Biochemist: What surface of the target does this nanobody cover?

Structural biologist: The target is a bacterial HTH hxlR-type domain-containing protein, and the nanobody covers a helical patch, the neighbouring strands and a largely nonpolar loop. Structures and effects on binding alike come from computed predictions, with nothing measured.

Biochemist: The target sequence is: MQTNTDTERASCIVERTLDVIGGRWKVLILRELFQGVKRFNELQRALKGITQKMLTQQLREMESHGIVHREIYLQVPPKVEYSLTPLGESLKPIIDAMHEWGVKYLNQNN

The starting nanobody is: DVQLVESGGGLVQPGGSLRLSCAASESIFSWYIMAWYRQGPGEQRELVAVINTDGDTAYADSVKGRFTISRDNAKNMVYLLMSNLRPEDTAVYYCNRYPPAPWGQGTQVTVSS

Backbone model:
Amino acid sequence: MQTNTDTERASCIVERTLDVIGGRWKVLILRELFQGVKRFNELQRALKGITQKMLTQQLREMESHGIVHREIYLQVPPKVEYSLTPLGESLKPIIDAMHEWGVKYLNQNN
Amino acid sequence: DVQLVESGGGLVQPGGSLRLSCAASESIFSWYIMAWYRQGPGEQRELVAVINTDGDTAYADSVKGRFTISRDNAKNMVYLLMSNLRPEDTAVYYCNRYPPAPWGQGTQVTVSS
């Protein structure tokens, strides 16, 4: 656990962002949801190699952090859609910057 | 892992009532939509009722007004109260989350005079 009050403010702030978007899958999920509303199977197909259990866990965490919205149309069978909240949408410049940096990095190294 | 244990089936006369129970072992039960399915002799498994985490429900047309799904998120339990039962309700009943985990054994309901 980390207290975030004093001399490490800049480091603590970036860590708070990583608490929200860190890991292998959350950035990829964000990339998909920037395109618009998605259903679970659409996300799973787009994220090659993700298991149903892992995608469920990632979406649950992103919902708890307030960046993903889960909309349920209760019917038989249920229709479940995922989208970004306004907070989630605000991450786009960050994700775009990560992409731009990554492209430049890979071009220079190979 | 998810384990699903259905119980409460049995033989009942037409017009009767029966209450099914489902115990789920999954620790994140409160996040999932839960459902009851049934499979009659020689038929495909069909979804009959769903319940959201907040208690909202939906039903297949064939059971509306006769079946009531409910859940207890603290105990990881789902229930199906079946009323005014008909011979065509005879089936093995299965509970599951939505999207589904591997199926349990189910519980047999037989409606016969």

Numbering runs sequentially along each chain, without an antibody scheme. What happens in the first round, with binder change P99L?

Structural biologist: P99, in the CDR3 loop, rests against target Q52. Leucine ranks far lower, so the starting design remains the baseline. No reliable binding arrangement emerges. Proline's compact ring may hold the loop in a shape that fits here.

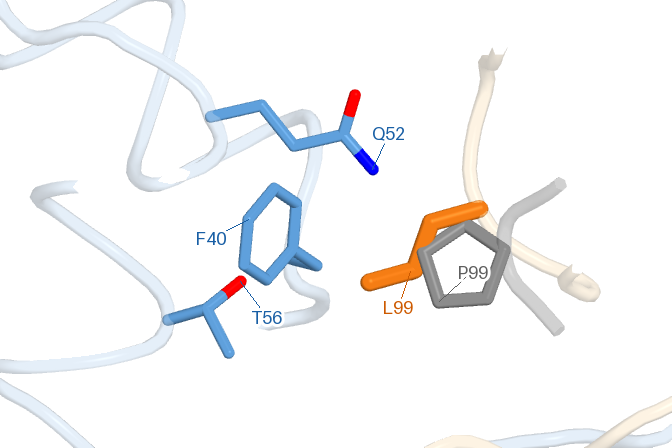
P99L is shown near target F40, Q52 and T56, with the old side chain gray, the new one orange and target residues blue. Throughout, dashed lines are the polar contacts of just the one model drawn; the discussion ignores those that don't recur across predictions.

Biochemist: What about N52S, in CDR2?

Structural biologist: N52 lies against target L74. The serine version ranks higher and becomes the baseline. It keeps that contact, and its smaller side chain probably fits more comfortably beside the leucine.

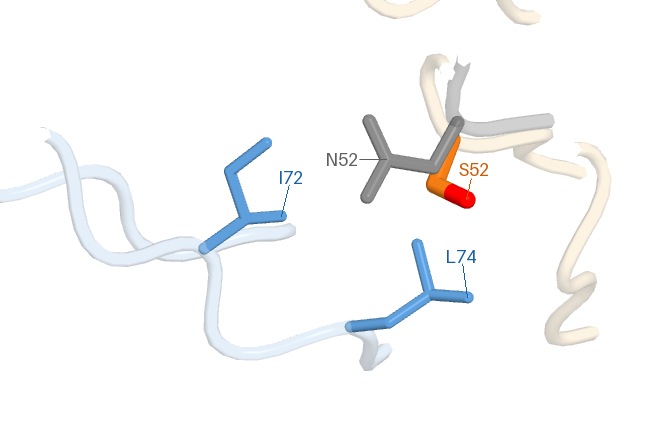
N52S is shown beside target I72 and L74.

Biochemist: With S52 in place, how does V50R fare?

Structural biologist: V50, also in CDR2, meets target L74 and P78. Arginine ranks far lower and is dropped. The nanobody has no convincing placement, plausibly because a long, charged side chain suits this nonpolar patch poorly.

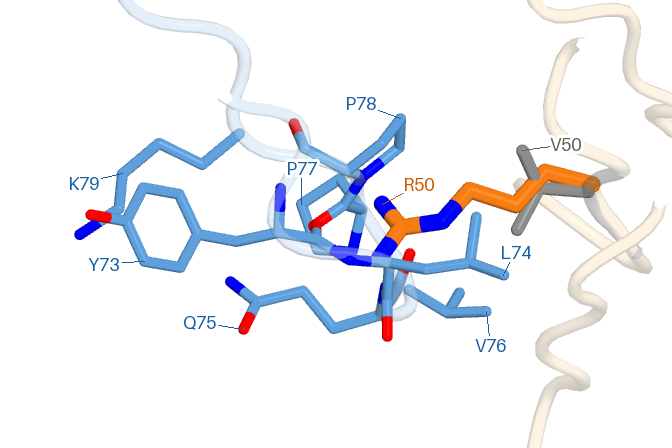
V50R is laid onto the earlier design's pose, beside target residues Y73 through K79.

Biochemist: And S52E?

Structural biologist: S52 contacts target L74. With glutamate the design ranks far lower, so serine stays. The complex becomes uncertain; extra length and a negative charge are probably hard to accommodate against leucine.

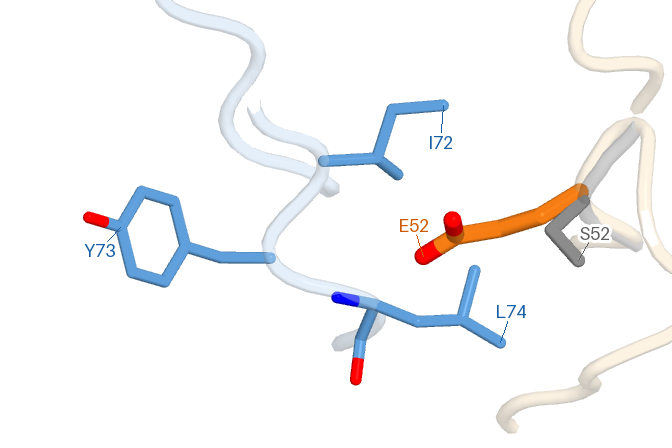
S52E is laid onto the earlier design's pose, near target I72, Y73 and L74.

Biochemist: What does I28Q do in CDR1?

Structural biologist: I28 leans on target R60. The ranking is about level, and the baseline keeps isoleucine. Glutamine makes the same contact, suggesting that this spot does not require a hydrophobic side chain.

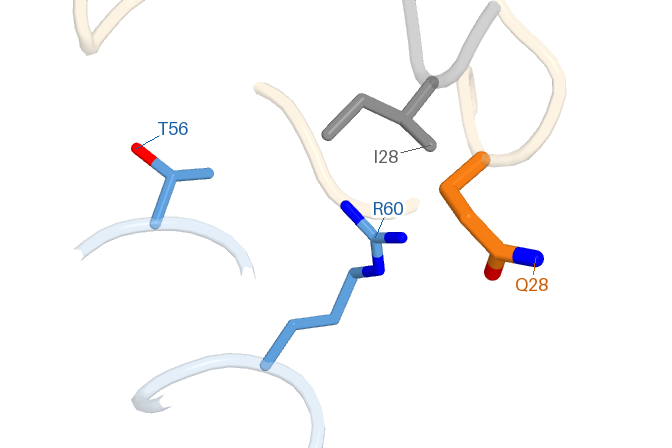
I28Q is shown with target T56 and R60.

Biochemist: How about A58L?

Structural biologist: A58, in CDR2, sits against target L74 and Q75. This change ranks far lower and is discarded. Leucine also reaches target V76, but binder L47 loses target P77 and binder S52 loses target L74. The added bulk may wedge the surfaces apart.

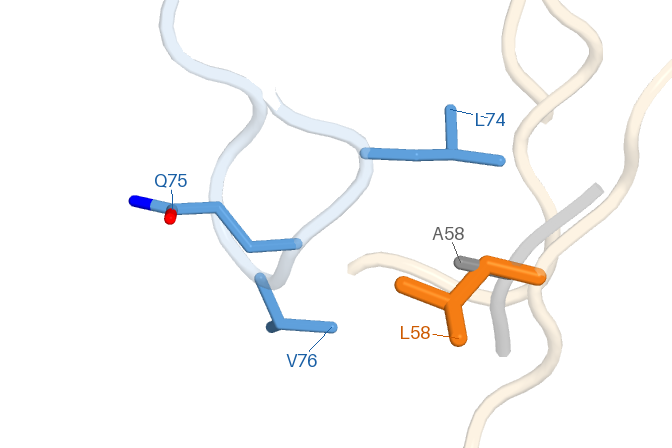
A58L is shown against target L74, Q75 and V76.

Biochemist: What comes of Y32Q?

Structural biologist: Y32, in CDR1, covers target T56. Glutamine ranks lower, so tyrosine stays. Q32 only grazes that threonine, and binder P99 loses target Q52, although binder I33 and Y98 gain target P78 and P77, respectively. The aromatic ring may help seat the nanobody on the helical patch.

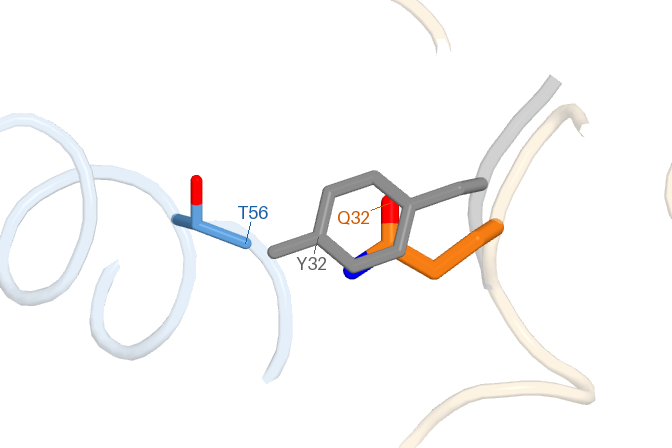
Y32Q is shown beside target T56.

Biochemist: And D56W, in the binder's CDR2?

Structural biologist: D56 only brushes target L74. Tryptophan ranks far lower and is not kept. It touches that leucine just as lightly, so the contacts do not explain the drop.

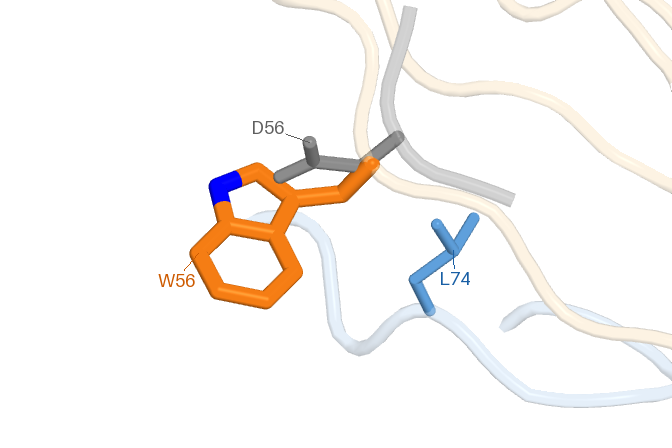
D56W is shown near target L74.

Biochemist: How does W31Y compare with the baseline?

Structural biologist: W31, in CDR1, nestles against target T56, R60 and R70, with a hydrogen bond to target E63 and a backbone hydrogen bond to R70. Tyrosine ranks far lower, and tryptophan remains. All those contacts survive, so they cannot account for the result. Perhaps the larger double ring fills the site more completely.

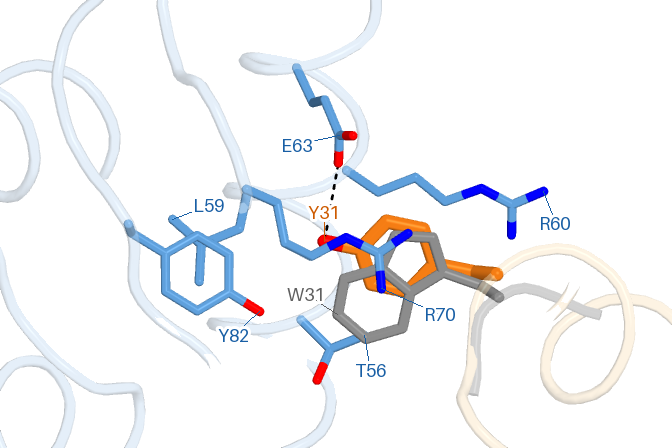
W31Y is shown among target T56, L59, R60, E63, R70 and Y82.

Biochemist: What happens with P99W?

Structural biologist: In this baseline, P99 touches target F40 and Q52. The variant ranks far lower and is set aside. As with leucine, no dependable pose is predicted, which again suggests a need for proline's small size or backbone restraint.

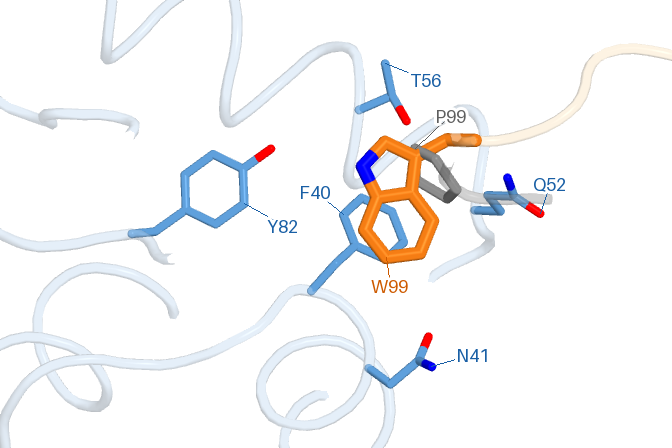
P99W is shown with target F40, N41, Q52, T56 and Y82.

Biochemist: And the round with S52M?

Structural biologist: S52 sits against target L74. Methionine ranks far lower, leaving the baseline alone. The nanobody's placement is unresolved. Since methionine is uncharged and usually suits a leucine neighbour, size is the likelier problem.

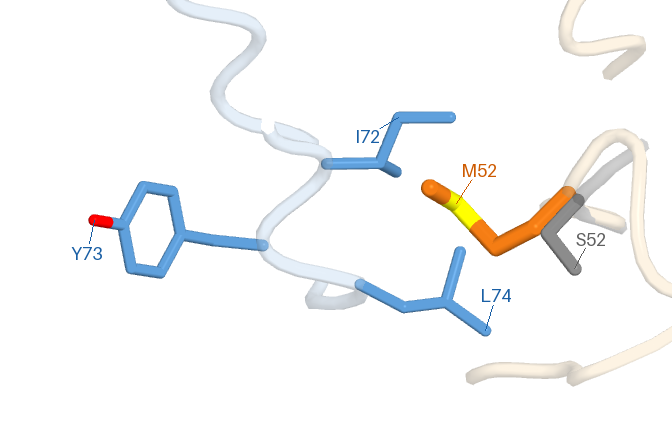
S52M is laid onto the earlier design's pose, beside target I72, Y73 and L74.

Biochemist: What does T53N do?

Structural biologist: T53, in CDR2, has only glancing contact with target R70 and I72. Asparagine ranks higher and joins S52 in the new baseline. Its contacts are equally faint and do not explain the gain, though asparagine might suit the loop's turn better than branched threonine.

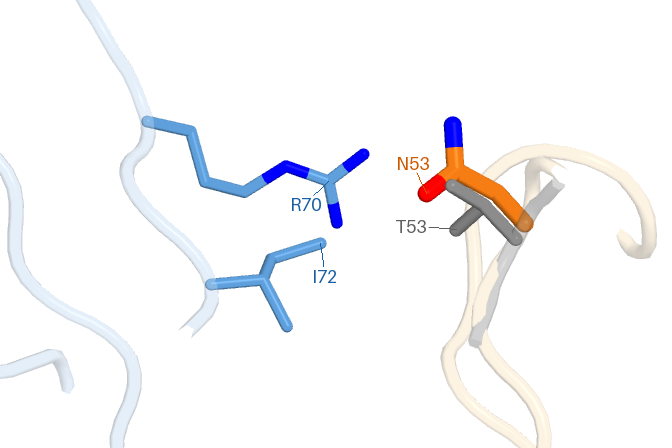
T53N is shown near target R70 and I72.

Biochemist: From that baseline, how does R97N fare?

Structural biologist: R97, in CDR3, forms a hydrogen bond to target Q52. The design ranks far lower with asparagine, so arginine stays. N97 has no consistent target contact. Binder Y98 shifts from target V80 to P77 and P78, and binder I33 gains target P78. Asparagine is probably too short to supply the hydrogen bond, and the new packing apparently does not compensate.

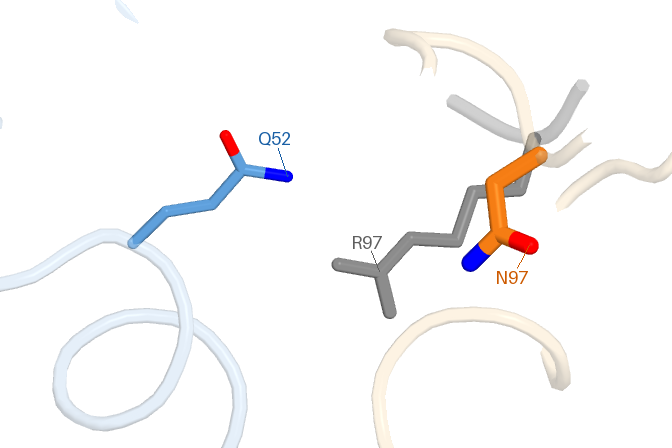
R97N is shown with target Q52.

Biochemist: What about T57P?

Structural biologist: T57, in CDR2, skims target L74. The ranking hardly moves, and threonine is retained. Proline makes similarly light contact, suggesting a peripheral position whose backbone tolerates the ring.

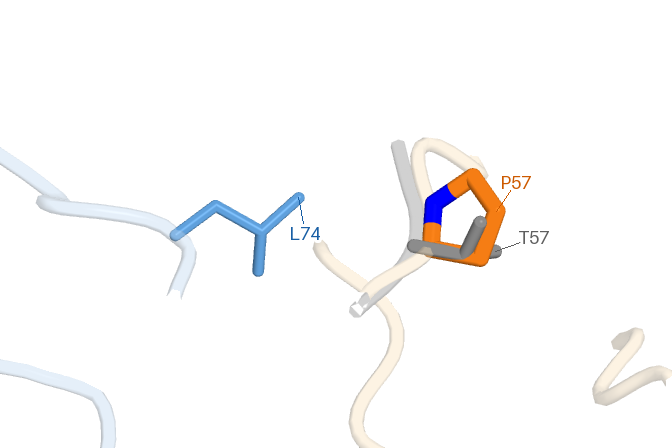
T57P is shown beside target L74.

Biochemist: And S52F?

Structural biologist: S52 still meets target L74. Phenylalanine ranks far lower and is rejected. As with glutamate and methionine, the prediction settles on no clear complex. Charged, flexible and aromatic replacements all faring poorly points to limited room.

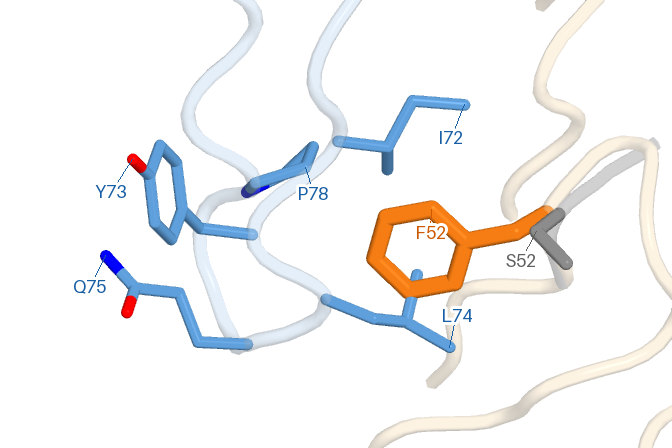
S52F is laid onto the earlier design's pose, near target I72, Y73, L74, Q75 and P78.

Biochemist: How does A58V turn out?

Structural biologist: A58 contacts target L74 and Q75. Valine ranks about the same, so alanine stays. Like leucine, it adds target V76 and costs binder S52 its contact with target L74, but it leaves binder L47 on target P77. There seems to be space for a modest increase in size.

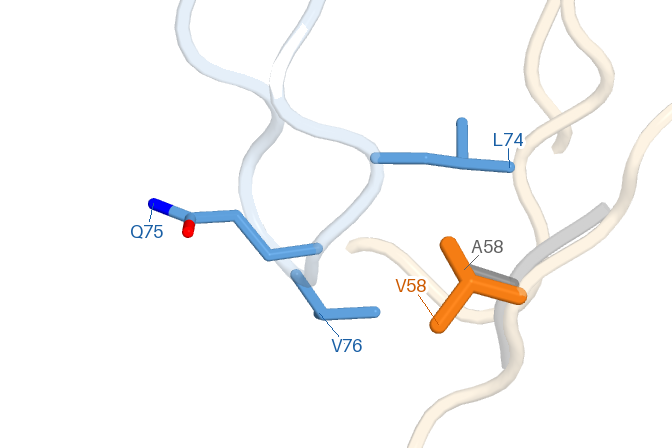
A58V is shown against target L74, Q75 and V76.

Biochemist: What happens with I28G?

Structural biologist: I28 rests on target R60. The ranking is essentially unchanged, and the baseline keeps isoleucine. Glycine scarcely reaches the arginine, so this contact probably contributes little to predicted binding.

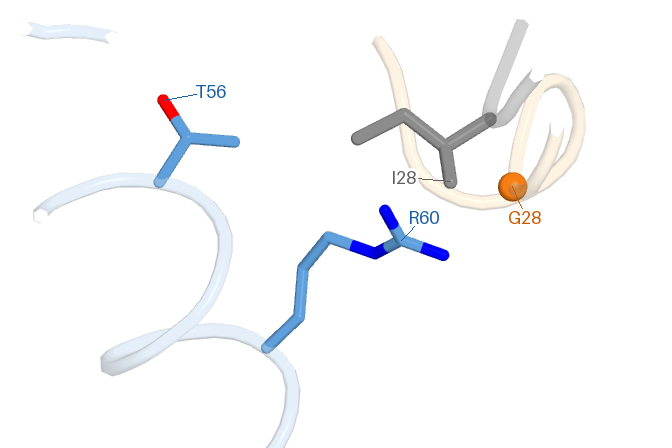
I28G is shown with target T56 and R60.

Biochemist: And Y98F, in CDR3?

Structural biologist: Y98 lies against target V80 in the baseline. Phenylalanine ranks higher and is carried forward. Its ring meets target P78 instead, and binder I33 also gains contact with that proline. Removing the hydroxyl may let the ring settle into a more nonpolar cluster.

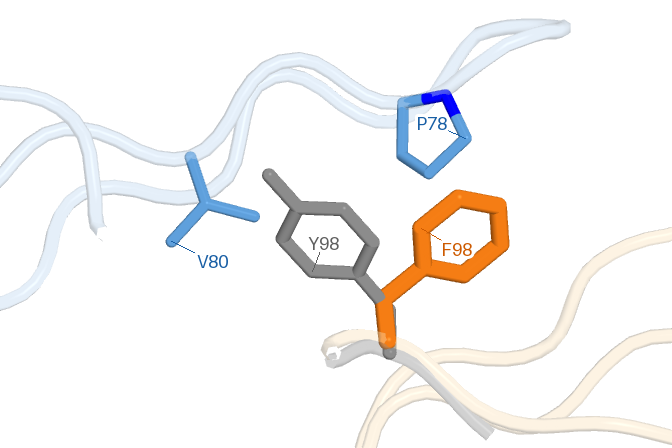
Y98F is shown beside target P78 and V80.

Biochemist: Which design ranks highest overall?

Structural biologist: The one combining N52S, T53N and Y98F. It ranks far higher than the start, and its interface is predicted with confidence. Its sequence is: DVQLVESGGGLVQPGGSLRLSCAASESIFSWYIMAWYRQGPGEQRELVAVISNDGDTAYADSVKGRFTISRDNAKNMVYLLMSNLRPEDTAVYYCNRFPPAPWGQGTQVTVSS

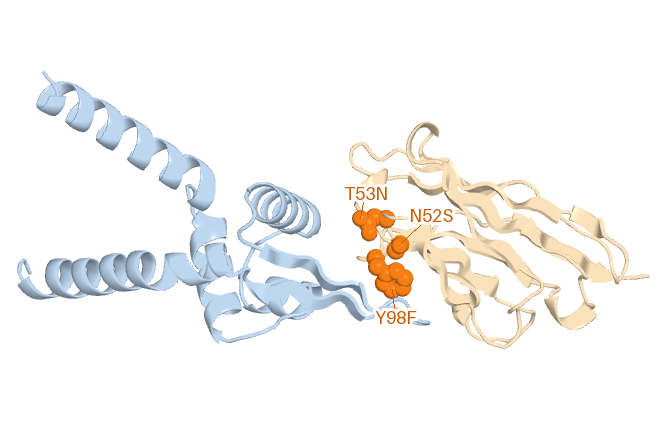
The whole final complex is shown with the target pale blue, the binder pale orange and the side chains changed by N52S, T53N and Y98F as orange spheres.

Biochemist: So what does this target want from a binder?

Structural biologist: Around the helical patch, the predictions favor tryptophan at binder position 31, hydrogen bonded to target E63, and tyrosine at 32 over target T56. They also favor arginine at 97 reaching target Q52, and proline at 99 against target F40 and Q52.

Along the target loop from L74 to P78, they favor close nonpolar packing from binder V50 and F98. Binder I33 and framework L47 also touch this loop, though neither is varied. Binder position 52 does best with a small serine, and 58 accepts alanine or valine. Asparagine is preferred at 53, while 28 tolerates glutamine or glycine and 57 tolerates proline.

The predictions argue against long or bulky side chains at binder position 52, arginine at 50, tryptophan at 56 and leucine at 58. They also discourage giving up binder W31, Y32, R97 or P99, even where a replacement preserves the contacts or adds others.